The target is the HTH crp-type domain of the anaerobic regulatory protein from Aggregatibacter actinomycetemcomitans.

Target sequence: MNAEERLAAFIYNLSQRYSARGFSAREFRLTMTRGDIGNYLGLTVETISRLLGRFQKLGVLSVQGKYITINNMA

Starting antibody Fv, with VH and VL each numbered sequentially: VH: QVQLVQSGAEVKKPGASVKVSCKASGYRFRFFLINWMRQAPGQGLEWMGWIIAIFAFRKYADKFQGRVTFTLDTSISTAYMELSRLRSDDTAVYYCARSSFEEESLDYWGQGTLVTVSS VL: DVVMTQSPLSLPVTLGQPASISCRSSQSLSDSGGDTDLHWYLQKPGQSPQLLIYKASNRASGVPDRFSGSGSGTDFTLKISRVEAEDVGVYYCMQTIQIPRTFGQGTKLEIK

Folding the sequences together gives this model.
Amino acid sequence: MNAEERLAAFIYNLSQRYSARGFSAREFRLTMTRGDIGNYLGLTVETISRLLGRFQKLGVLSVQGKYITINNMA
Amino acid sequence: QVQLVQSGAEVKKPGASVKVSCKASGYRFRFFLINWMRQAPGQGLEWMGWIIAIFAFRKYADKFQGRVTFTLDTSISTAYMELSRLRSDDTAVYYCARSSFEEESLDYWGQGTLVTVSS
Amino acid sequence: DVVMTQSPLSLPVTLGQPASISCRSSQSLSDSGGDTDLHWYLQKPGQSPQLLIYKASNRASGVPDRFSGSGSGTDFTLKISRVEAEDVGVYYCMQTIQIPRTFGQGTKLEIK
Repeated sequence: MNAEERLAAFIYNLSQRYSARGFSAREFRLTMTRGDIGNYLGLTVETISRLLGRFQKLGVLSVQGKYITINNMA
Repeated sequence: QVQLVQSGAEVKKPGASVKVSCKASGYRFRFFLINWMRQAPGQGLEWMGWIIAIFAFRKYADKFQGRVTFTLDTSISTAYMELSRLRSDDTAVYYCARSSFEEESLDYWGQGTLVTVSS
Repeated sequence: DVVMTQSPLSLPVTLGQPASISCRSSQSLSDSGGDTDLHWYLQKPGQSPQLLIYKASNRASGVPDRFSGSGSGTDFTLKISRVEAEDVGVYYCMQTIQIPRTFGQGTKLEIK
């Protein structure tokens, strides 16, 4: 999987794990820094930040610090 | 060998609905977007919206909001576009096309589906 | 909405001669990531559109090097160094800086 696929899958899987535990699948706090996510996925901080910017441009999610909102999962 | 294959031509009366399919092959379907465009006879291209497969997240151009619905069946790598309350000015060739999160260009297109709306 | 304006709308060209197509946007297409969100497509007669140039200047896979794209901000150009018979069709620019995505009106390239 390339970088954008890995990050998309990471966010999706995290959303599903929150949902499975009774929390919101759409609105959750990310406890990892961009550096932590990069280390976990084998990606640089620059790549993570760029890809999160792309996802925000598409309107899929918004990011405030560590707080991620997945908008309108239909 | 990325390929998008669309359903066949349709003839509809005003007020009806149409559902066009777009079957994808040759790539990891869930990690890409499917965009929908149309082209009226002799006219230019018009973007209708997209669906992001992994999130089932949809965006519609405001012009089509309330009349168009995008859906997926990921088990068969297929996207659908349904347009309701058809009018004669909805007569067009409808296209699906792929894009990625990083590359927002439309790199592969379906062959097109002619939808004719006439009384 | 971002308005995309192409010129000329009709472009008759002699085989082997250069051709140039202009696309102008109503706002800058430079995104925050440093990319230029402008793409070019060719629709040959009876066919679906095909990607020629993405992000202003990058040729898509399989596109001959006689095609080149340039420009930034609001002014963009597609050039064909030597027009061939297979280049006949309608050329569209498209922006992806915002939703909705919008296309230029198209430029019909014909052989004289």

All structures and binding effects described here are predicted by computation, and none has been measured.

Trial 1 makes three VH replacements: F to V at position 31 and L to F at position 33 in CDR-H1, and I to V at position 54 in CDR-H2. VH F31 rests on target M1, E5 and A9, VH L33 grazes target L58, and VH I54 lies against target A8 and Y12. The variant is predicted to bind far worse, so the starting design remains the parent. No reliable complex emerges, leaving the cause unresolved.

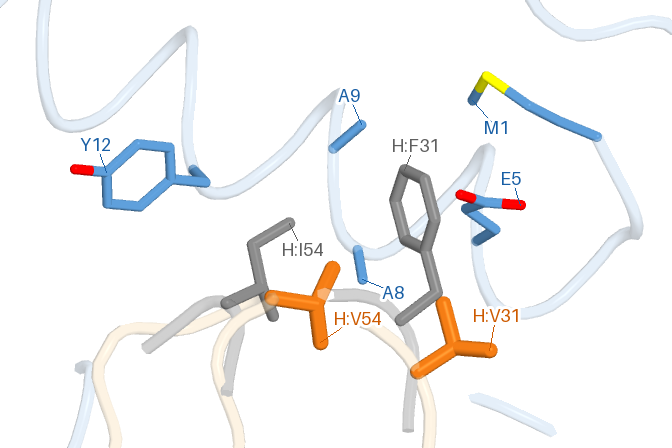
VH I to V at position 54 and F to V at position 31 are shown with target M1, E5, A8, A9 and Y12 (old side chains gray, new ones orange, target blue). Throughout, dashed lines are the polar contacts of just the one model drawn; the text counts only contacts that most of the models share.

Trial 2 changes G to Q at position 33 of VL, a CDR-L1 site with no lasting target contact. Predicted affinity rises, and the variant becomes the parent. The glutamine lies against target R50 and R54, hydrogen bonding to R54 and to the backbone of R50. The gain probably comes from a polar side chain reaching a helix that glycine cannot.

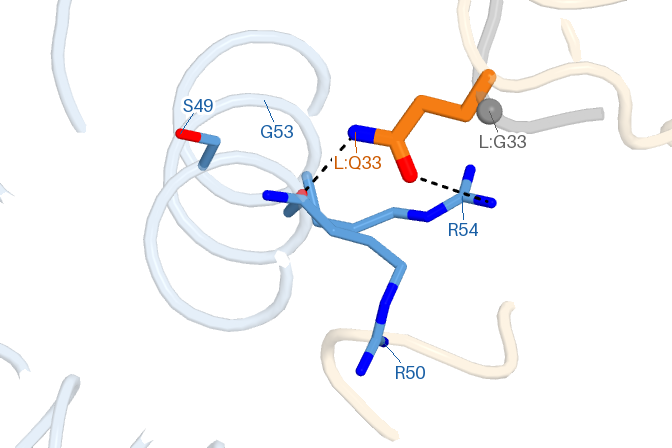
VL G to Q at position 33 is shown with target S49, R50, G53 and R54.

Trial 3 pairs VH R to E at position 30 with VL Q to N at position 33. The arginine brushes target Y12, while the glutamine engages target R50 and R54. The predicted effect is negative, and the parent stays. The glutamate finds no stable partner, and the asparagine keeps target R50 but loses R54. Its shorter reach may matter, although the VH charge reversal could also contribute.

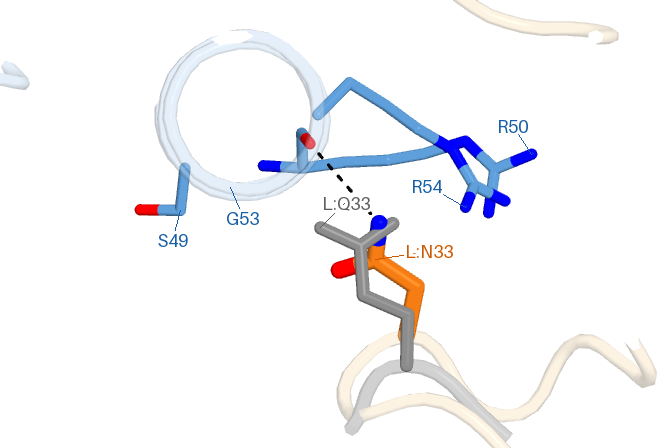
VL Q to N at position 33 is shown with target R50 and R54.

Trial 4 changes F to K at position 101 of VH, where the CDR-H3 ring sits among target E4, A8, F55 and L58. Predicted affinity falls sharply, and the replacement is dropped. The complex cannot be modelled with confidence, but a charged amine is probably ill suited to this largely nonpolar patch.

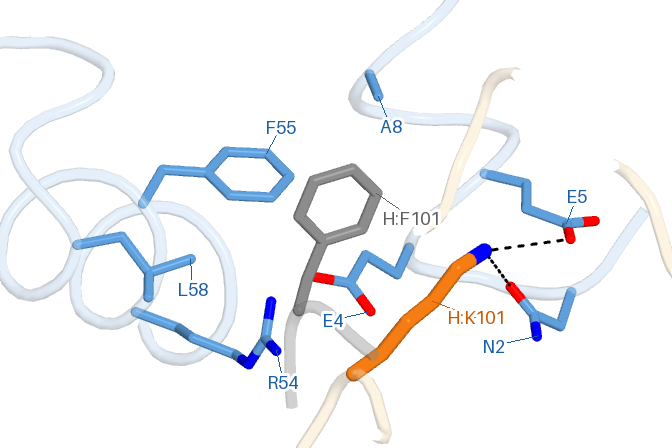
VH F to K at position 101 is shown with target E4, A8, F55 and L58.

Trial 5 combines VH I to F at position 52 with VL D to Q at position 37 and T to W at position 96. The isoleucine skims target V60. The aspartate forms a salt bridge with target K57, to which the threonine's backbone hydrogen bonds. This variant is a far poorer predicted binder, and the parent stands. The new phenylalanine reaches target F55 and V60, but both VL positions release K57, a loss that plausibly outweighs the added packing.

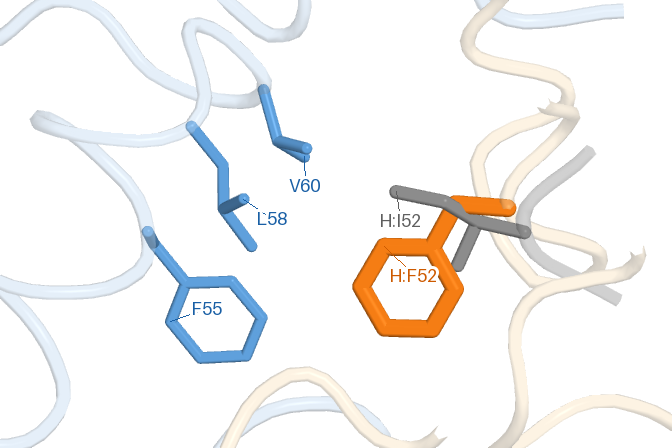
VH I to F at position 52 is shown with target F55, L58 and V60.

Trial 6 makes VH I to F at position 54 and F to I at position 57, plus VL D to Q at position 35. On the target, the isoleucine contacts A8 and Y12, the phenylalanine covers G59, V60 and N71, and the aspartate pairs with R54. Predicted affinity decreases greatly, so none is kept. VH F54 adds target A9 and VH I57 retains target V60 and N71, but the VL salt bridge disappears. VH F55 and F101 also lose target A8, suggesting that the larger ring displaces its neighbors.

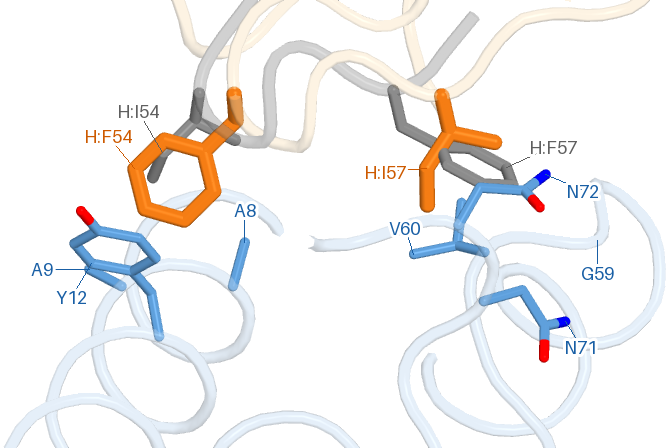
VH F to I at position 57 and I to F at position 54 are shown with target A8, Y12, V60 and N71.

Trial 7 joins VH F to M at position 55 with VL T to Q at position 96. The CDR-H2 ring nestles against target A8, I11, Y12 and V60, and the CDR-L3 threonine's backbone bonds to target K57. The predicted effect is strongly negative, leaving the parent in place. Methionine keeps much of the packing and reaches target M73 and A74, but loses Y12, while glutamine only grazes K57. Either the missing ring or the missing hydrogen bond could be responsible.

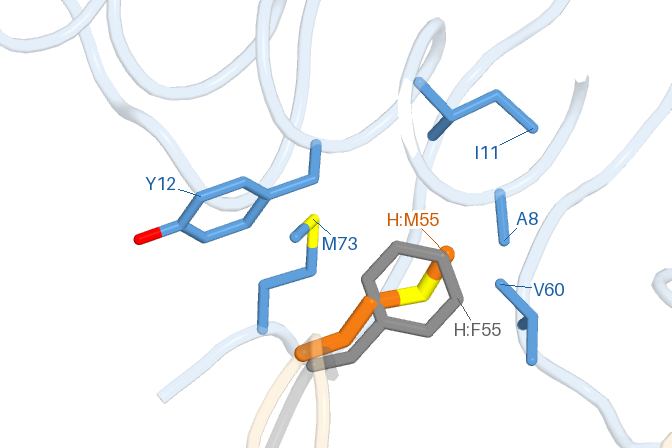
VH F to M at position 55 is shown with target A8, I11, Y12, V60 and M73.

Trial 8 introduces VH R to N at position 28 and E to D at position 102, with VL Q to G at position 33. On the target, the arginine touches M1 and pairs with E5, the glutamate pairs with R50 and bonds through its backbone to E4, and the glutamine holds R50 and R54. The variant is predicted to bind much worse and is set aside. Aspartate preserves the glutamate's interactions and adds a salt bridge to target R54. The other two positions lose their contacts, making them the likelier causes.

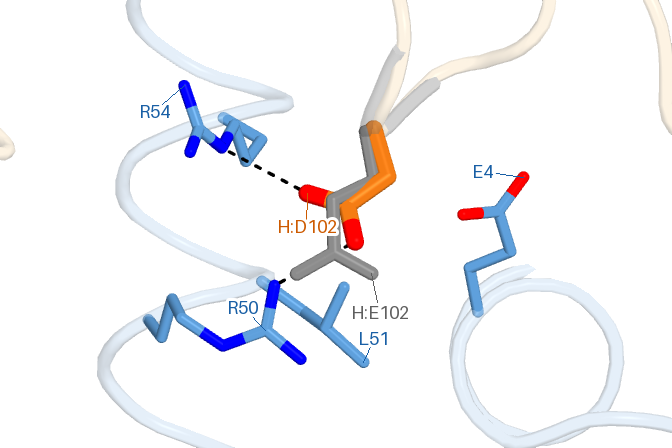
VH E to D at position 102 is shown with target E4, R50, L51 and R54.

Trial 9 repeats VH F to M at position 55, beside target A8, I11, Y12 and V60, and adds VL D to Y at position 35, the site of a salt bridge to target R54. Predicted affinity falls, and the parent is retained. Methionine now meets target Y12 and I70, while tyrosine merely brushes R50 and R54. Reduced packing and lost charge pairing may both contribute.

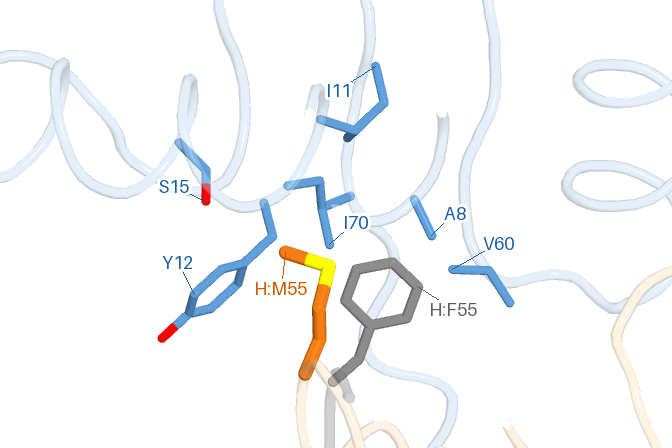
VH F to M at position 55 is shown with target A8, I11, Y12, V60 and I70.

Trial 10 makes two VH replacements, R to N at position 28 and I to L at position 52. The arginine engages target M1 and E5, and the isoleucine lightly touches target V60. The result is a poorer predicted binder and is not carried forward. Leucine makes the same faint contact, whereas asparagine disengages, which points tentatively to the loss of the arginine.

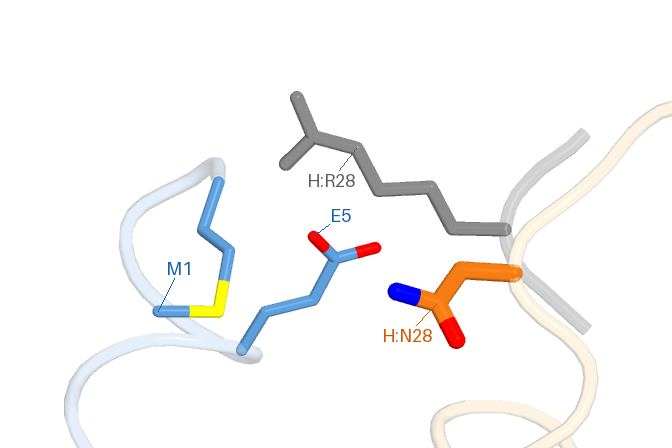
VH R to N at position 28 is shown with target M1 and E5.

Trial 11 combines VH I to V at position 54 and F to S at position 57 with VL I to V at position 97. VH I54 contacts target A8 and Y12, VH F57 covers target G59, V60 and N71, and VL I97 skims target K57. Predicted affinity increases slightly, and all three enter the parent. Both valines preserve the earlier contacts, and serine still meets target V60. VH F31, L33 and W50 gain packing, so smaller side chains may let the interface settle differently, though the contacts offer no clear explanation.

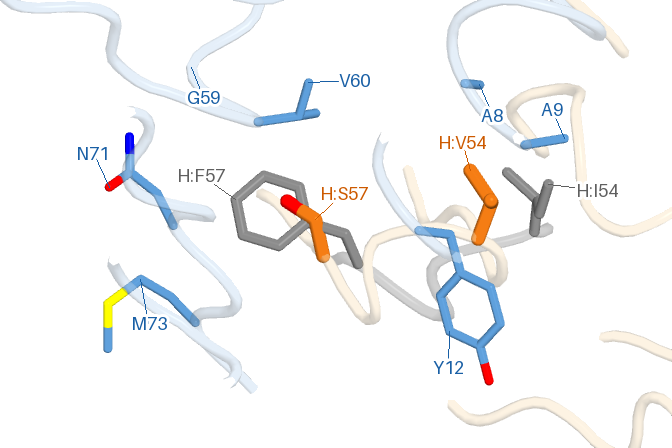
VH F to S at position 57 and I to V at position 54 are shown with target A8, Y12, V60 and N71.

Trial 12 makes VH A to V at position 56 and S to N at position 100, with VL Q to E at position 33. On the target, the alanine grazes N72 and M73, the serine grazes E4, and the glutamine hydrogen bonds to R54 and the R50 backbone. The variant is predicted to bind worse, so the parent is unchanged. Valine gains a backbone hydrogen bond with target A74, and asparagine remains peripheral. Glutamate rests against target R54 without either hydrogen bond, perhaps partly because its side chain cannot donate one.

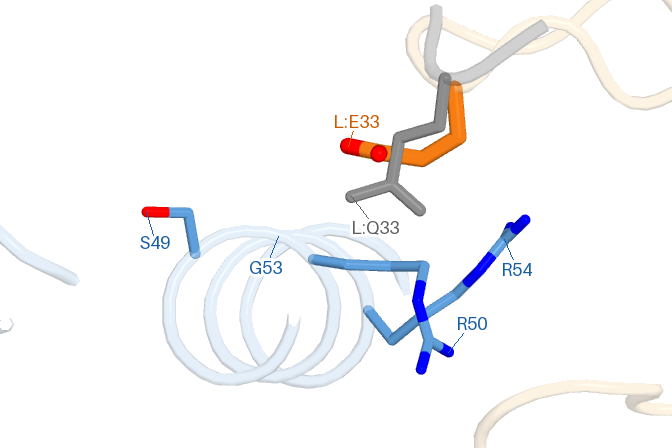
VL Q to E at position 33 is shown with target R50 and R54.

Trial 13 changes F to Q at position 55 of VH, whose ring in this parent is surrounded by target A8, I11, F55, V60, L61 and I70. Predicted affinity falls steeply, and the phenylalanine stays. No dependable binding geometry is found. A polar amide is probably a poor substitute for a ring in such hydrophobic surroundings.

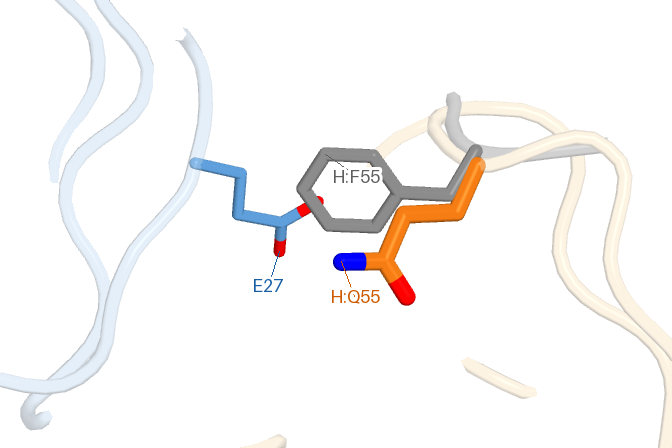
VH F to Q at position 55 is shown with target E27, with the parent overlaid on the variant's pose.

Trial 14 pairs VH F to K at position 32 with VL I to Y at position 99. The CDR-H1 phenylalanine leans on target E5, and the CDR-L3 isoleucine has no consistent contact. The variant is a better predicted binder and becomes the parent. Lysine forms a salt bridge with target E5, while tyrosine lies against target L58 and hydrogen bonds to its backbone. Both look favorable, but their contributions cannot be separated.

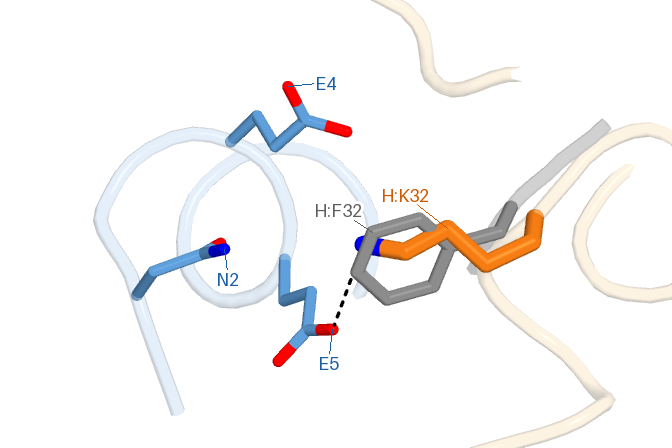
VH F to K at position 32 is shown with target N2, E4 and E5.

The best design overall carries the replacements from trials 2, 11 and 14: VH K32, V54 and S57, and VL Q33, V97 and Y99. It is predicted to bind far better than the start, with a confidently modelled interface.

Final sequence: VH: QVQLVQSGAEVKKPGASVKVSCKASGYRFRFKLINWMRQAPGQGLEWMGWIIAVFASRKYADKFQGRVTFTLDTSISTAYMELSRLRSDDTAVYYCARSSFEEESLDYWGQGTLVTVSS VL: DVVMTQSPLSLPVTLGQPASISCRSSQSLSDSQGDTDLHWYLQKPGQSPQLLIYKASNRASGVPDRFSGSGSGTDFTLKISRVEAEDVGVYYCMQTVQYPRTFGQGTKLEIK

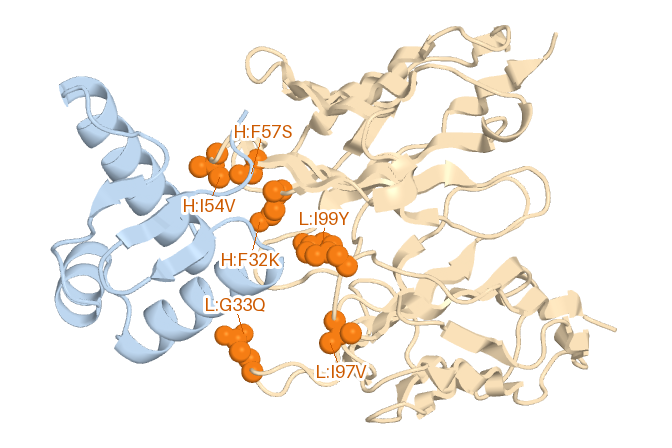
The whole final complex is shown with the target pale blue, the binder pale orange and the side chains that differ from the start as orange spheres.

For this target, the predictions favor a hydrophobic center flanked by complementary charges. Aromatic rings at VH positions 55 and 101 cover the patch formed by target A8, I11, F55, L58, V60 and I70, while small residues suffice at VH positions 54 and 57. On one flank, basic VH R28 and K32 meet target E5. On the other, acidic VH E102 and E104 and VL D31, D35 and D37 meet target R50, R54 and K57. Glutamine at VL position 33 and tyrosine at VL position 99 add hydrogen bonds to the target backbone.

The predictions argue most clearly against polar or charged replacements for the two central rings. With less certainty, because the replacements come in groups, they also disfavor removing the flanking charges, shortening or charging VL Q33, and adding bulk at VH positions 52 and 54 or VL position 96.